A nanobody against a thioredoxin family protein, one substitution at a time

We start with a nanobody of 117 residues, modelled with all three CDRs and part of its framework resting against a thioredoxin family protein from Acidobacteriaceae.

The target sequence, which may be just one domain of that protein, is: MKVDVLYFKGCPNHMPAVEQVREALRTEGVEASVNEVEITDPVMAQELSFLGSPTIRVNGLDVEPEARGVQSFGFGCRTYTDINGRRSGLPSLASIRTAARESMQP

The starting nanobody is: QVQLVESGGGLVQPGGSLRLSCAASRSLSEFAIYGWYRQAPGKERESVASHDRNRYANYADSVKGRFTISRDNAKNTVYLQMNSLKPEDTAVYYCTTRELFQLRLSWGQGTQVTVSS

The two are predicted to dock like this:
Amino acid sequence: MKVDVLYFKGCPNHMPAVEQVREALRTEGVEASVNEVEITDPVMAQELSFLGSPTIRVNGLDVEPEARGVQSFGFGCRTYTDINGRRSGLPSLASIRTAARESMQP
Amino acid sequence: QVQLVESGGGLVQPGGSLRLSCAASRSLSEFAIYGWYRQAPGKERESVASHDRNRYANYADSVKGRFTISRDNAKNTVYLQMNSLKPEDTAVYYCTTRELFQLRLSWGQGTQVTVSS
């Protein structure tokens, strides 16, 4: 399993996202490589389908299923919306755990 | 490098239907996500439909209820069934994939769809 954390330099949620990924993997008992990918400019953001910082992918899939059809690529901050409509700079731990479990399926 | 070859584009009248095909050079099981983008003249590329390894499907709001993504694993082929076509659907349609361990999407060369009287 590979987890990609895409971020821009200086994003305050970069390391919190990495920590949340590692906690999710630990909780699920999953061994995975965590790959931190710095997005350096708007061209790279387009080429790597970057939806803002941080973007988290488990085996190539964004942890938000509905975001997989969103193509508003850009060099900027990303917000996540929980089930109650609350906005955050990070996906929930539950979302990351669910993505990890689903990626274990053949 | 995966190869993606689209076909099935053409000229069609408003209200008509087309089915696009995308033949992949690898098993569809090697992809995290596959789908279709389109680009109209003077516009940015936009996602039209996608289907992922976890069986989630996504559609652009402008095509929901009219377009259906599907696949044939035995033929390594992805389809886009386009019904009730409108002039606004005129674009070059691209097949896209991301392999499980790749950061980038792979793109086909595109097939032209023109909806006109």

We number straight along each chain, without an antibody numbering scheme. The structures and the changes in binding are all computed, and no experiment has confirmed them.

In the binder's CDR1, Ala32 lies against the target's Gly60 and Leu61, and Ile33 against its Arg68. In CDR2, Asp52 forms a salt bridge with that arginine, while Asn54 and Tyr56 hydrogen bond to the target's Glu102. CDR3 sets Phe101 and Leu103 against the target's strands and pairs Arg104 with the target's Glu47. The framework's Tyr37 and Ser47 meet the target's Gln71.

The N54I variant of the binder is predicted to gain affinity. Asn54 hydrogen bonds to the target's Glu102; isoleucine gives up that bond but still rests on the glutamate and also reaches the target's Leu61, a natural partner for a hydrophobic side chain. Next door, the binder's Arg55 gains a salt bridge to Glu102, and the hydrogen bond to the target's Gln71 passes from the binder's Tyr37 to its Ser47. Both the new packing and the salt bridge may contribute. This mutant becomes the current lead.

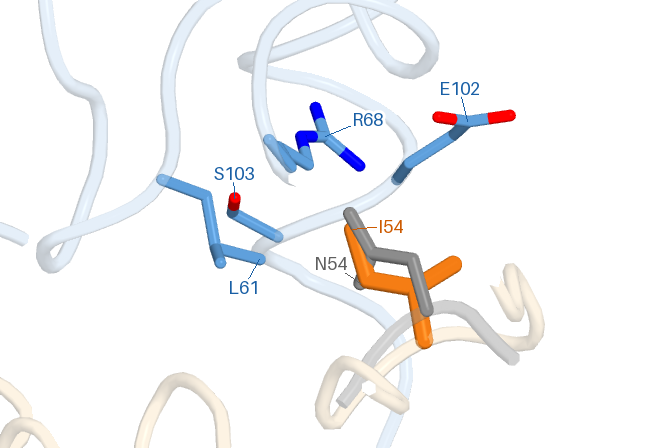
N54I beside the target's Leu61, Arg68 and Glu102, with the old side chain in gray, the new one in orange and target residues in blue. In every panel, a dashed line is a polar contact in that particular model; the text counts only contacts that most of the models share.

Variant L100R, modelled against the target, shows essentially no change in affinity. In the current lead, Leu100 of CDR3 only grazes the target's Asn59 and Gly60. Arginine lies against Asn59, and its backbone hydrogen bonds to that of Gly60. Elsewhere, the binder's Ile33 leaves the target's Leu61, and its Tyr56 loses the bond to Glu102. We keep leucine.

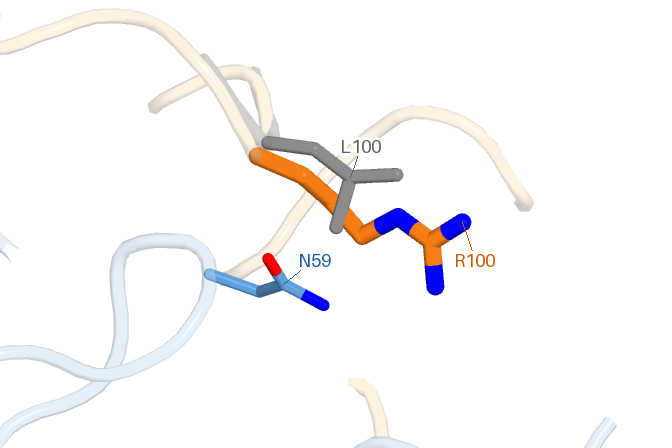
L100R beside the target's Asn59.

With L100H, the predicted affinity stays about where it was. Histidine makes the same new contacts as arginine and adds a hydrogen bond to the backbone of the target's Asn59. The same Ile33 and Tyr56 contacts go, as does the bond from the binder's Arg98 to the target's Ser49. An extra hydrogen bond need not be a net gain, since polar groups must give up water to form it.

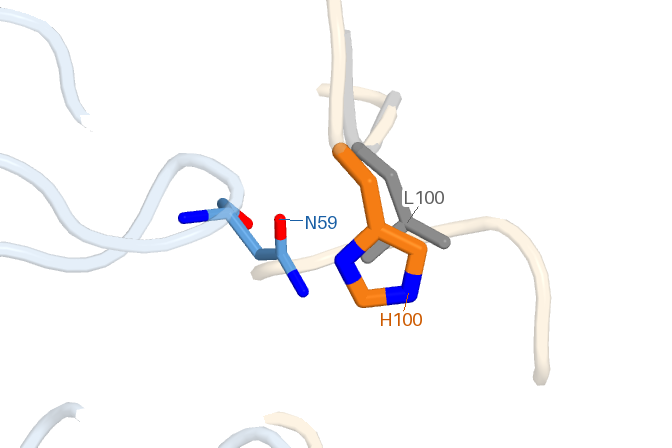
L100H beside the target's Asn59.

It seems from the model that L100V, placed in the current lead, is also inconsequential for binding. Valine sits against the target's Asn59 more closely than leucine does, while the binder's Arg98 loses contacts with the target's Ser49 and Gly60. Side chains this different faring alike suggests that the target asks little of position 100.

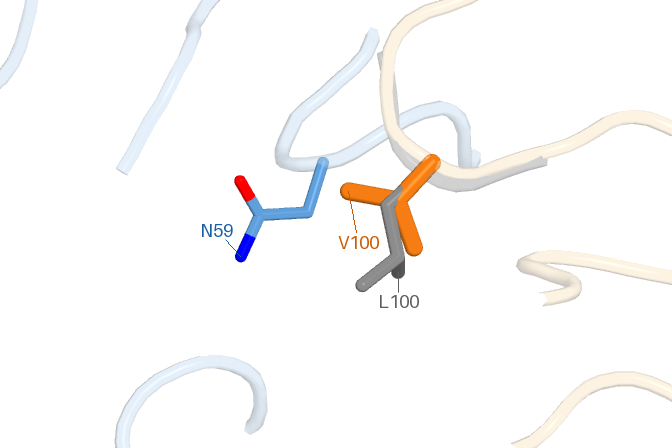
L100V beside the target's Asn59.

The S50E variant is predicted to lose a great deal of affinity. Ser50, in CDR2, only brushes the target's Arg68 and Gly69, and glutamate does no more, forming no salt bridge with the arginine. Around it, the binder's Ile33 comes away from the target's Leu61 and Arg68, and its Tyr56 from Pro65. A longer, charged side chain probably unsettles its neighbors here.

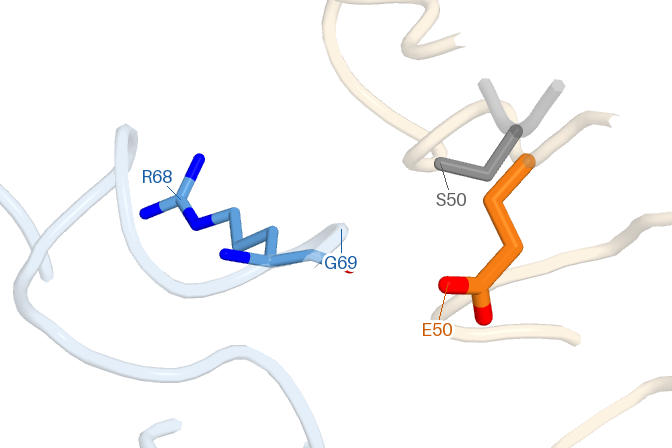
S50E beside the target's Arg68 and Gly69.

Variant I54D shows a large loss in computed affinity. Aspartate does form a salt bridge with the target's Arg68, but it gives up isoleucine's packing on Leu61 and Glu102 and brings a negative charge close to that glutamate. The binder's Tyr56 also loses its bond to Glu102. Lost packing and charge repulsion plausibly outweigh the new bridge.

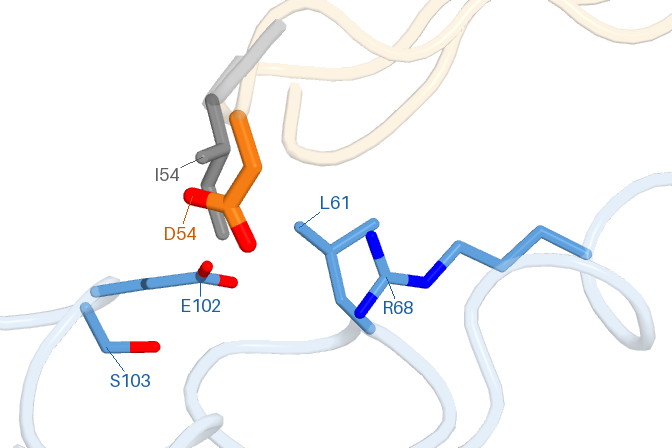
I54D among the target's Leu61, Arg68 and Glu102.

With A32R, the predicted affinity falls sharply. The small Ala32 fits against the target's Gly60 and Leu61; with arginine, the binder cannot be placed reliably, so we have no new contacts to read. The likeliest explanation is lack of room.

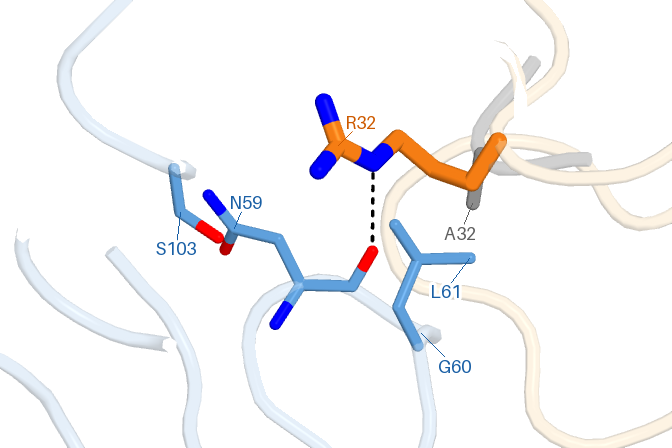
A32R near the target's Asn59, Gly60 and Leu61.

The R55Y substitution appears unfavorable to binding in the model. Tyrosine both rests on the target's Glu102 and hydrogen bonds to it, but it cannot replace Arg55's salt bridge, and the binder's Tyr56 loses its own bond to that residue. The glutamate seems better served by a positive charge at this position.

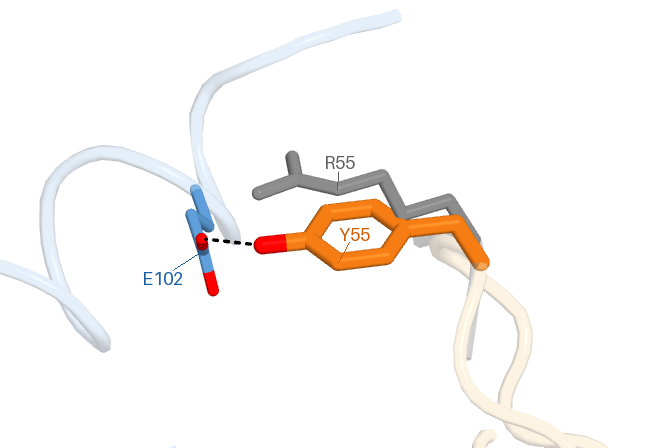
R55Y beside the target's Glu102.

The I54R variant is predicted to lose affinity. Arginine lies along the target's Glu102 and Gln105, hydrogen bonding to the backbone of the first and also to the second. But it abandons the target's Leu61, and the binder's Asp52 no longer packs against Arg68. Neither charge matches isoleucine at position 54, which suggests that hydrophobic contact with Leu61 is what counts.

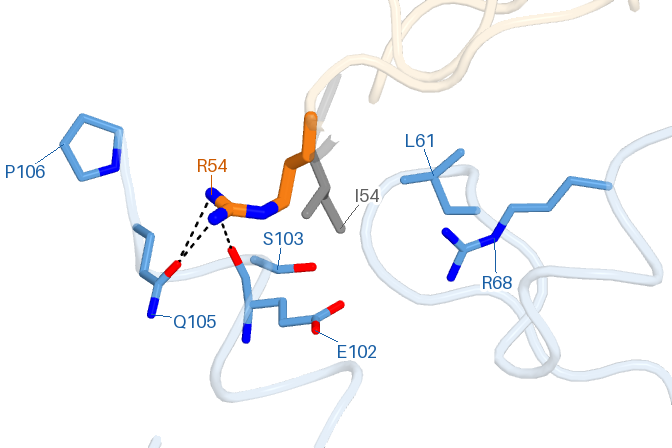
I54R among the target's Leu61, Glu102 and Gln105.

Variant S50T, modelled against the target, leaves affinity about the same. Like serine, threonine is only just in reach of the target's Arg68 and Gly69, and no other contact changes. Position 50 apparently accepts a small, neutral side chain, though the extra methyl earns nothing, so serine stays.

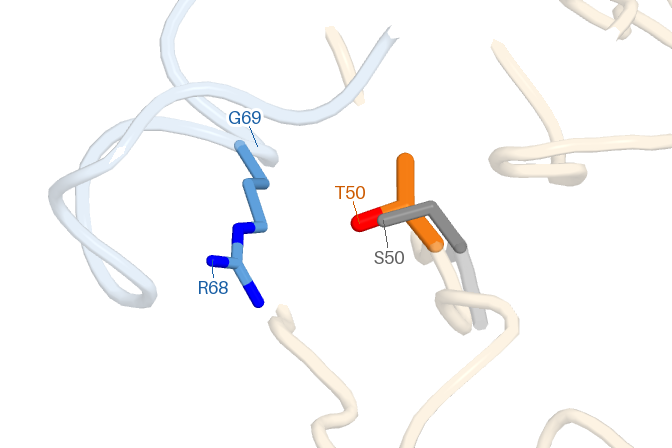
S50T beside the target's Arg68 and Gly69.

With L103P, the computed affinity drops steeply. Leu103 nestles against the target's Asp4, Val37 and Leu48 and makes a backbone hydrogen bond with its Arg57. The proline mutant has no dependable modelled position on the target. Proline is shorter, lacks an amide hydrogen and constrains the backbone, and any of these could disrupt CDR3.

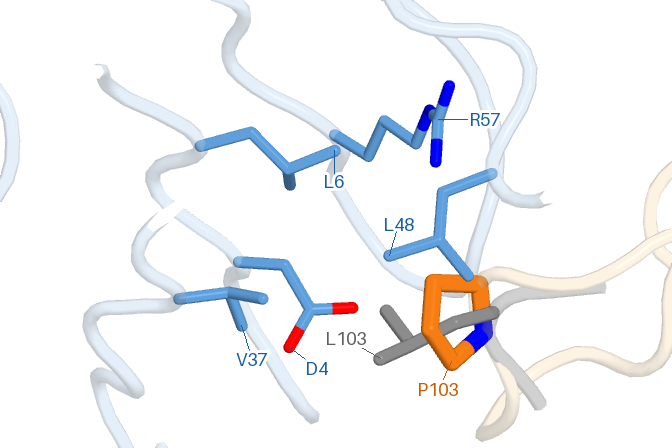
L103P near the target's Asp4, Val37, Leu48 and Arg57.

It seems that D52E, placed in the current lead, is highly unfavorable to predicted binding. Asp52 tucks against the target's Leu61 and Arg68 while forming a salt bridge with the latter. Glutamate keeps the charge and adds just one methylene, yet how this mutant would sit is left uncertain. We can infer that reach matters here as well as charge.

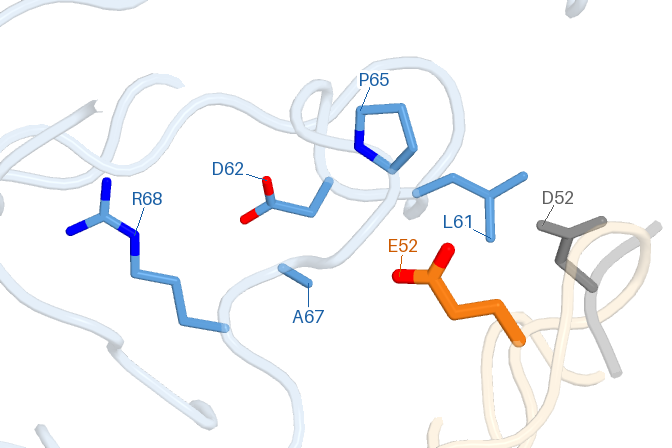
D52E near the target's Leu61, Pro65 and Arg68.

The N58Y variant is expected to keep roughly the same affinity. Asn58, in CDR2, rests on the target's Gly69, and tyrosine does likewise without finding another partner. The binder's Ile33 slips off the target's Leu61, as it does in mutants with quite different outcomes, so that tells us little. The current lead stands.

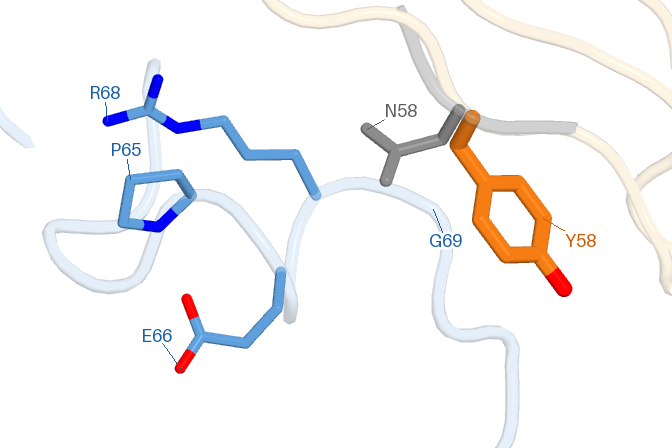
N58Y beside the target's Arg68 and Gly69.

Variant N58F shows a gain in predicted affinity. Phenylalanine keeps asparagine's contact with the target's Gly69 and extends it to Arg68. Glycine leaves the backbone exposed and arginine offers a long flank, both good surfaces for a flat ring. The bond to the target's Gln71 returns from the binder's Ser47 to its Tyr37, while the contacts of its Ile33 with Leu61 and its Tyr56 with Glu102 lapse. Tyrosine brings no such gain, perhaps because its hydroxyl hinders the same fit. This mutant, carrying N54I and N58F, becomes the current lead.

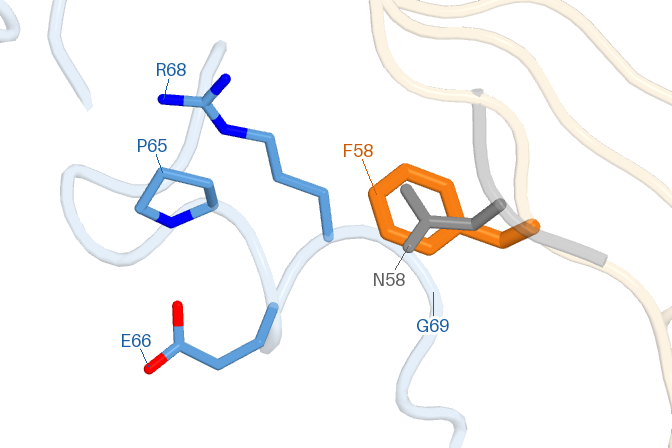
N58F beside the target's Arg68 and Gly69.

With Y56V, the modelled affinity falls a long way. The binder's Tyr56 lies on the target's Pro65, a familiar pairing of rings, whereas valine makes no lasting contact. The binder's Ala32 also leaves the target's Leu61 as Ile33 returns to it, and the framework contacts with the target's Gln71 rearrange. Valine is probably too short, and the wider shifts suggest that tyrosine helps seat the binder.

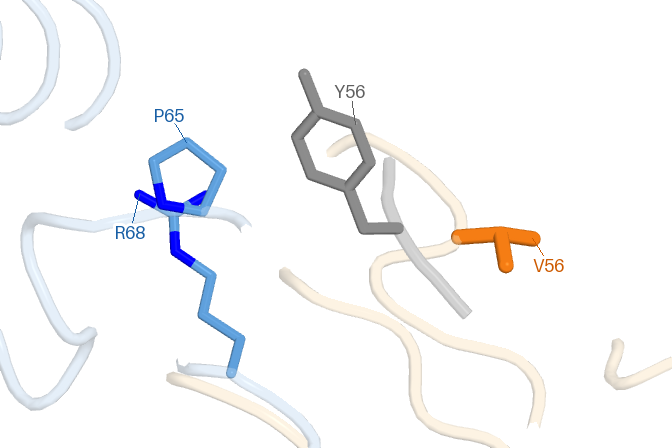
Y56V near the target's Pro65 and Arg68.

In the model, F101G proves unfavorable to binding. Glycine keeps the backbone hydrogen bond to the target's Lys2 but loses phenylalanine's packing against it, and the binder's Leu100 pulls away from the target's Asn59. The ring itself therefore seems useful, although glycine may also loosen CDR3.

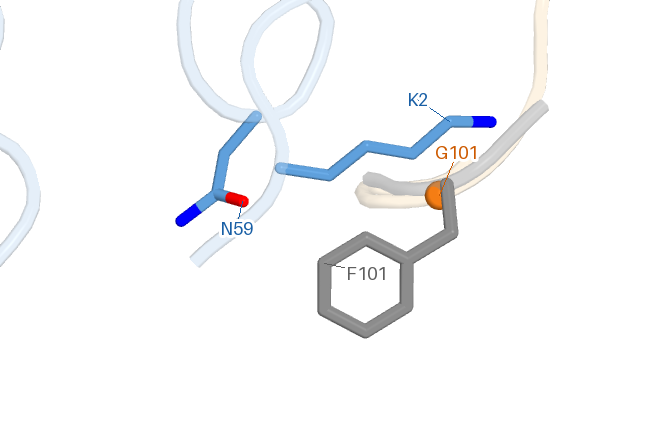
F101G near the target's Lys2 and Asn59.

The F58L variant is predicted to lose much of its affinity. Leucine still touches the target's Arg68 but trades Gly69 for Glu66, and the binder's Arg98 regains its bond to the target's Ser49. Asparagine, tyrosine and phenylalanine all have flat groups and all rest on Gly69; branched leucine does not. Shape probably matters here, beyond hydrophobicity.

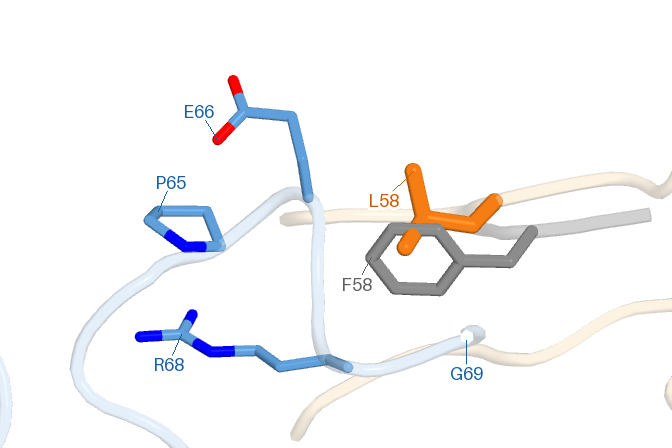
F58L among the target's Glu66, Arg68 and Gly69.

Variant I54D, now modelled with Phe58 in the binder, shows a loss in affinity. This time aspartate holds no steady contact with the target at all. Isoleucine's packing on the target's Leu61 and Glu102 is gone, and the binder's Asp52 also leaves Leu61. Lost packing is common to both backgrounds, which strengthens the case for a hydrophobic residue.

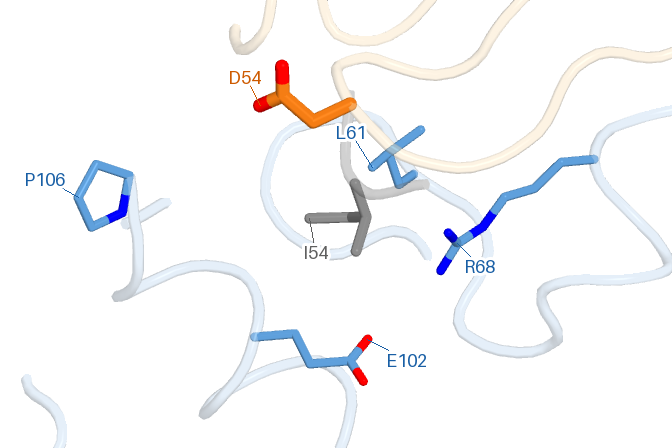
I54D near the target's Leu61, Arg68 and Glu102.

With I33G, the predicted affinity falls steeply. Ile33 only skims the target's Leu61 and Arg68 in the current lead, and glycine has no persistent contact, while the binder's Arg98 gains contacts with the target's Ser49 and Gly60. These changes do not explain so large a loss. Isoleucine may be supporting the binder's own loops.

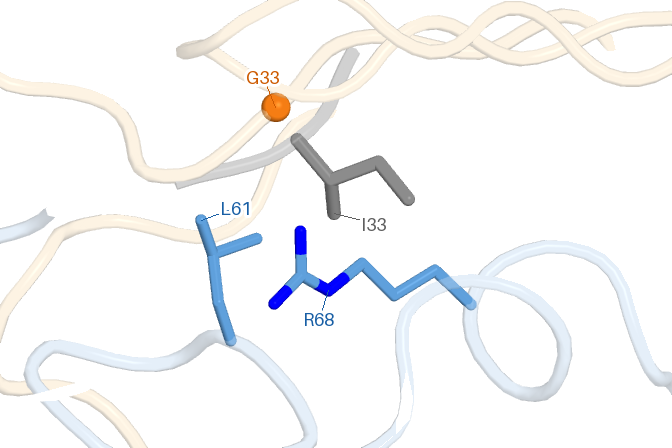
I33G near the target's Leu61 and Arg68.

The best design overall carries N54I and N58F. It is predicted to bind far better than the starting nanobody, with moderate confidence in the modelled interface.

Its sequence is: QVQLVESGGGLVQPGGSLRLSCAASRSLSEFAIYGWYRQAPGKERESVASHDRIRYAFYADSVKGRFTISRDNAKNTVYLQMNSLKPEDTAVYYCTTRELFQLRLSWGQGTQVTVSS

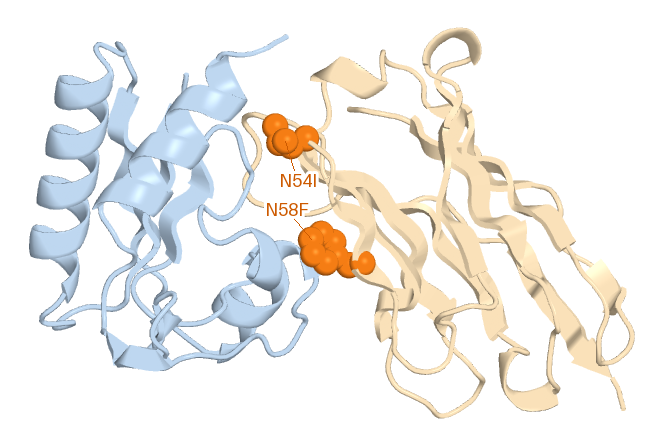
The whole final complex, with the target in pale blue, the binder in pale orange and the side chains changed from the start as orange spheres.

So what does this target want? The predictions favor a closely fitted CDR2. They call for hydrophobic isoleucine at 54 against the target's Leu61, phenylalanine at 58 over its Arg68 and Gly69, and tyrosine at 56 on its Pro65. The favored charges are a short aspartate at 52 for the target's Arg68 and arginine at 55 for its Glu102. In CDR3, they favor Leu103 against the target's Val37 and Leu48, and Phe101 against its Lys2, while position 100 is permissive. In CDR1, they favor keeping the small Ala32 and the bulkier Ile33.

The same predictions argue against a charge at 54, glutamate at 50 or 52, arginine at 32, leucine at 58, proline at 103, and cutting back the side chains at 33, 56 or 101. Across these mutants, well-shaped packing and precisely placed charges are predicted to serve better than extra hydrogen bonds.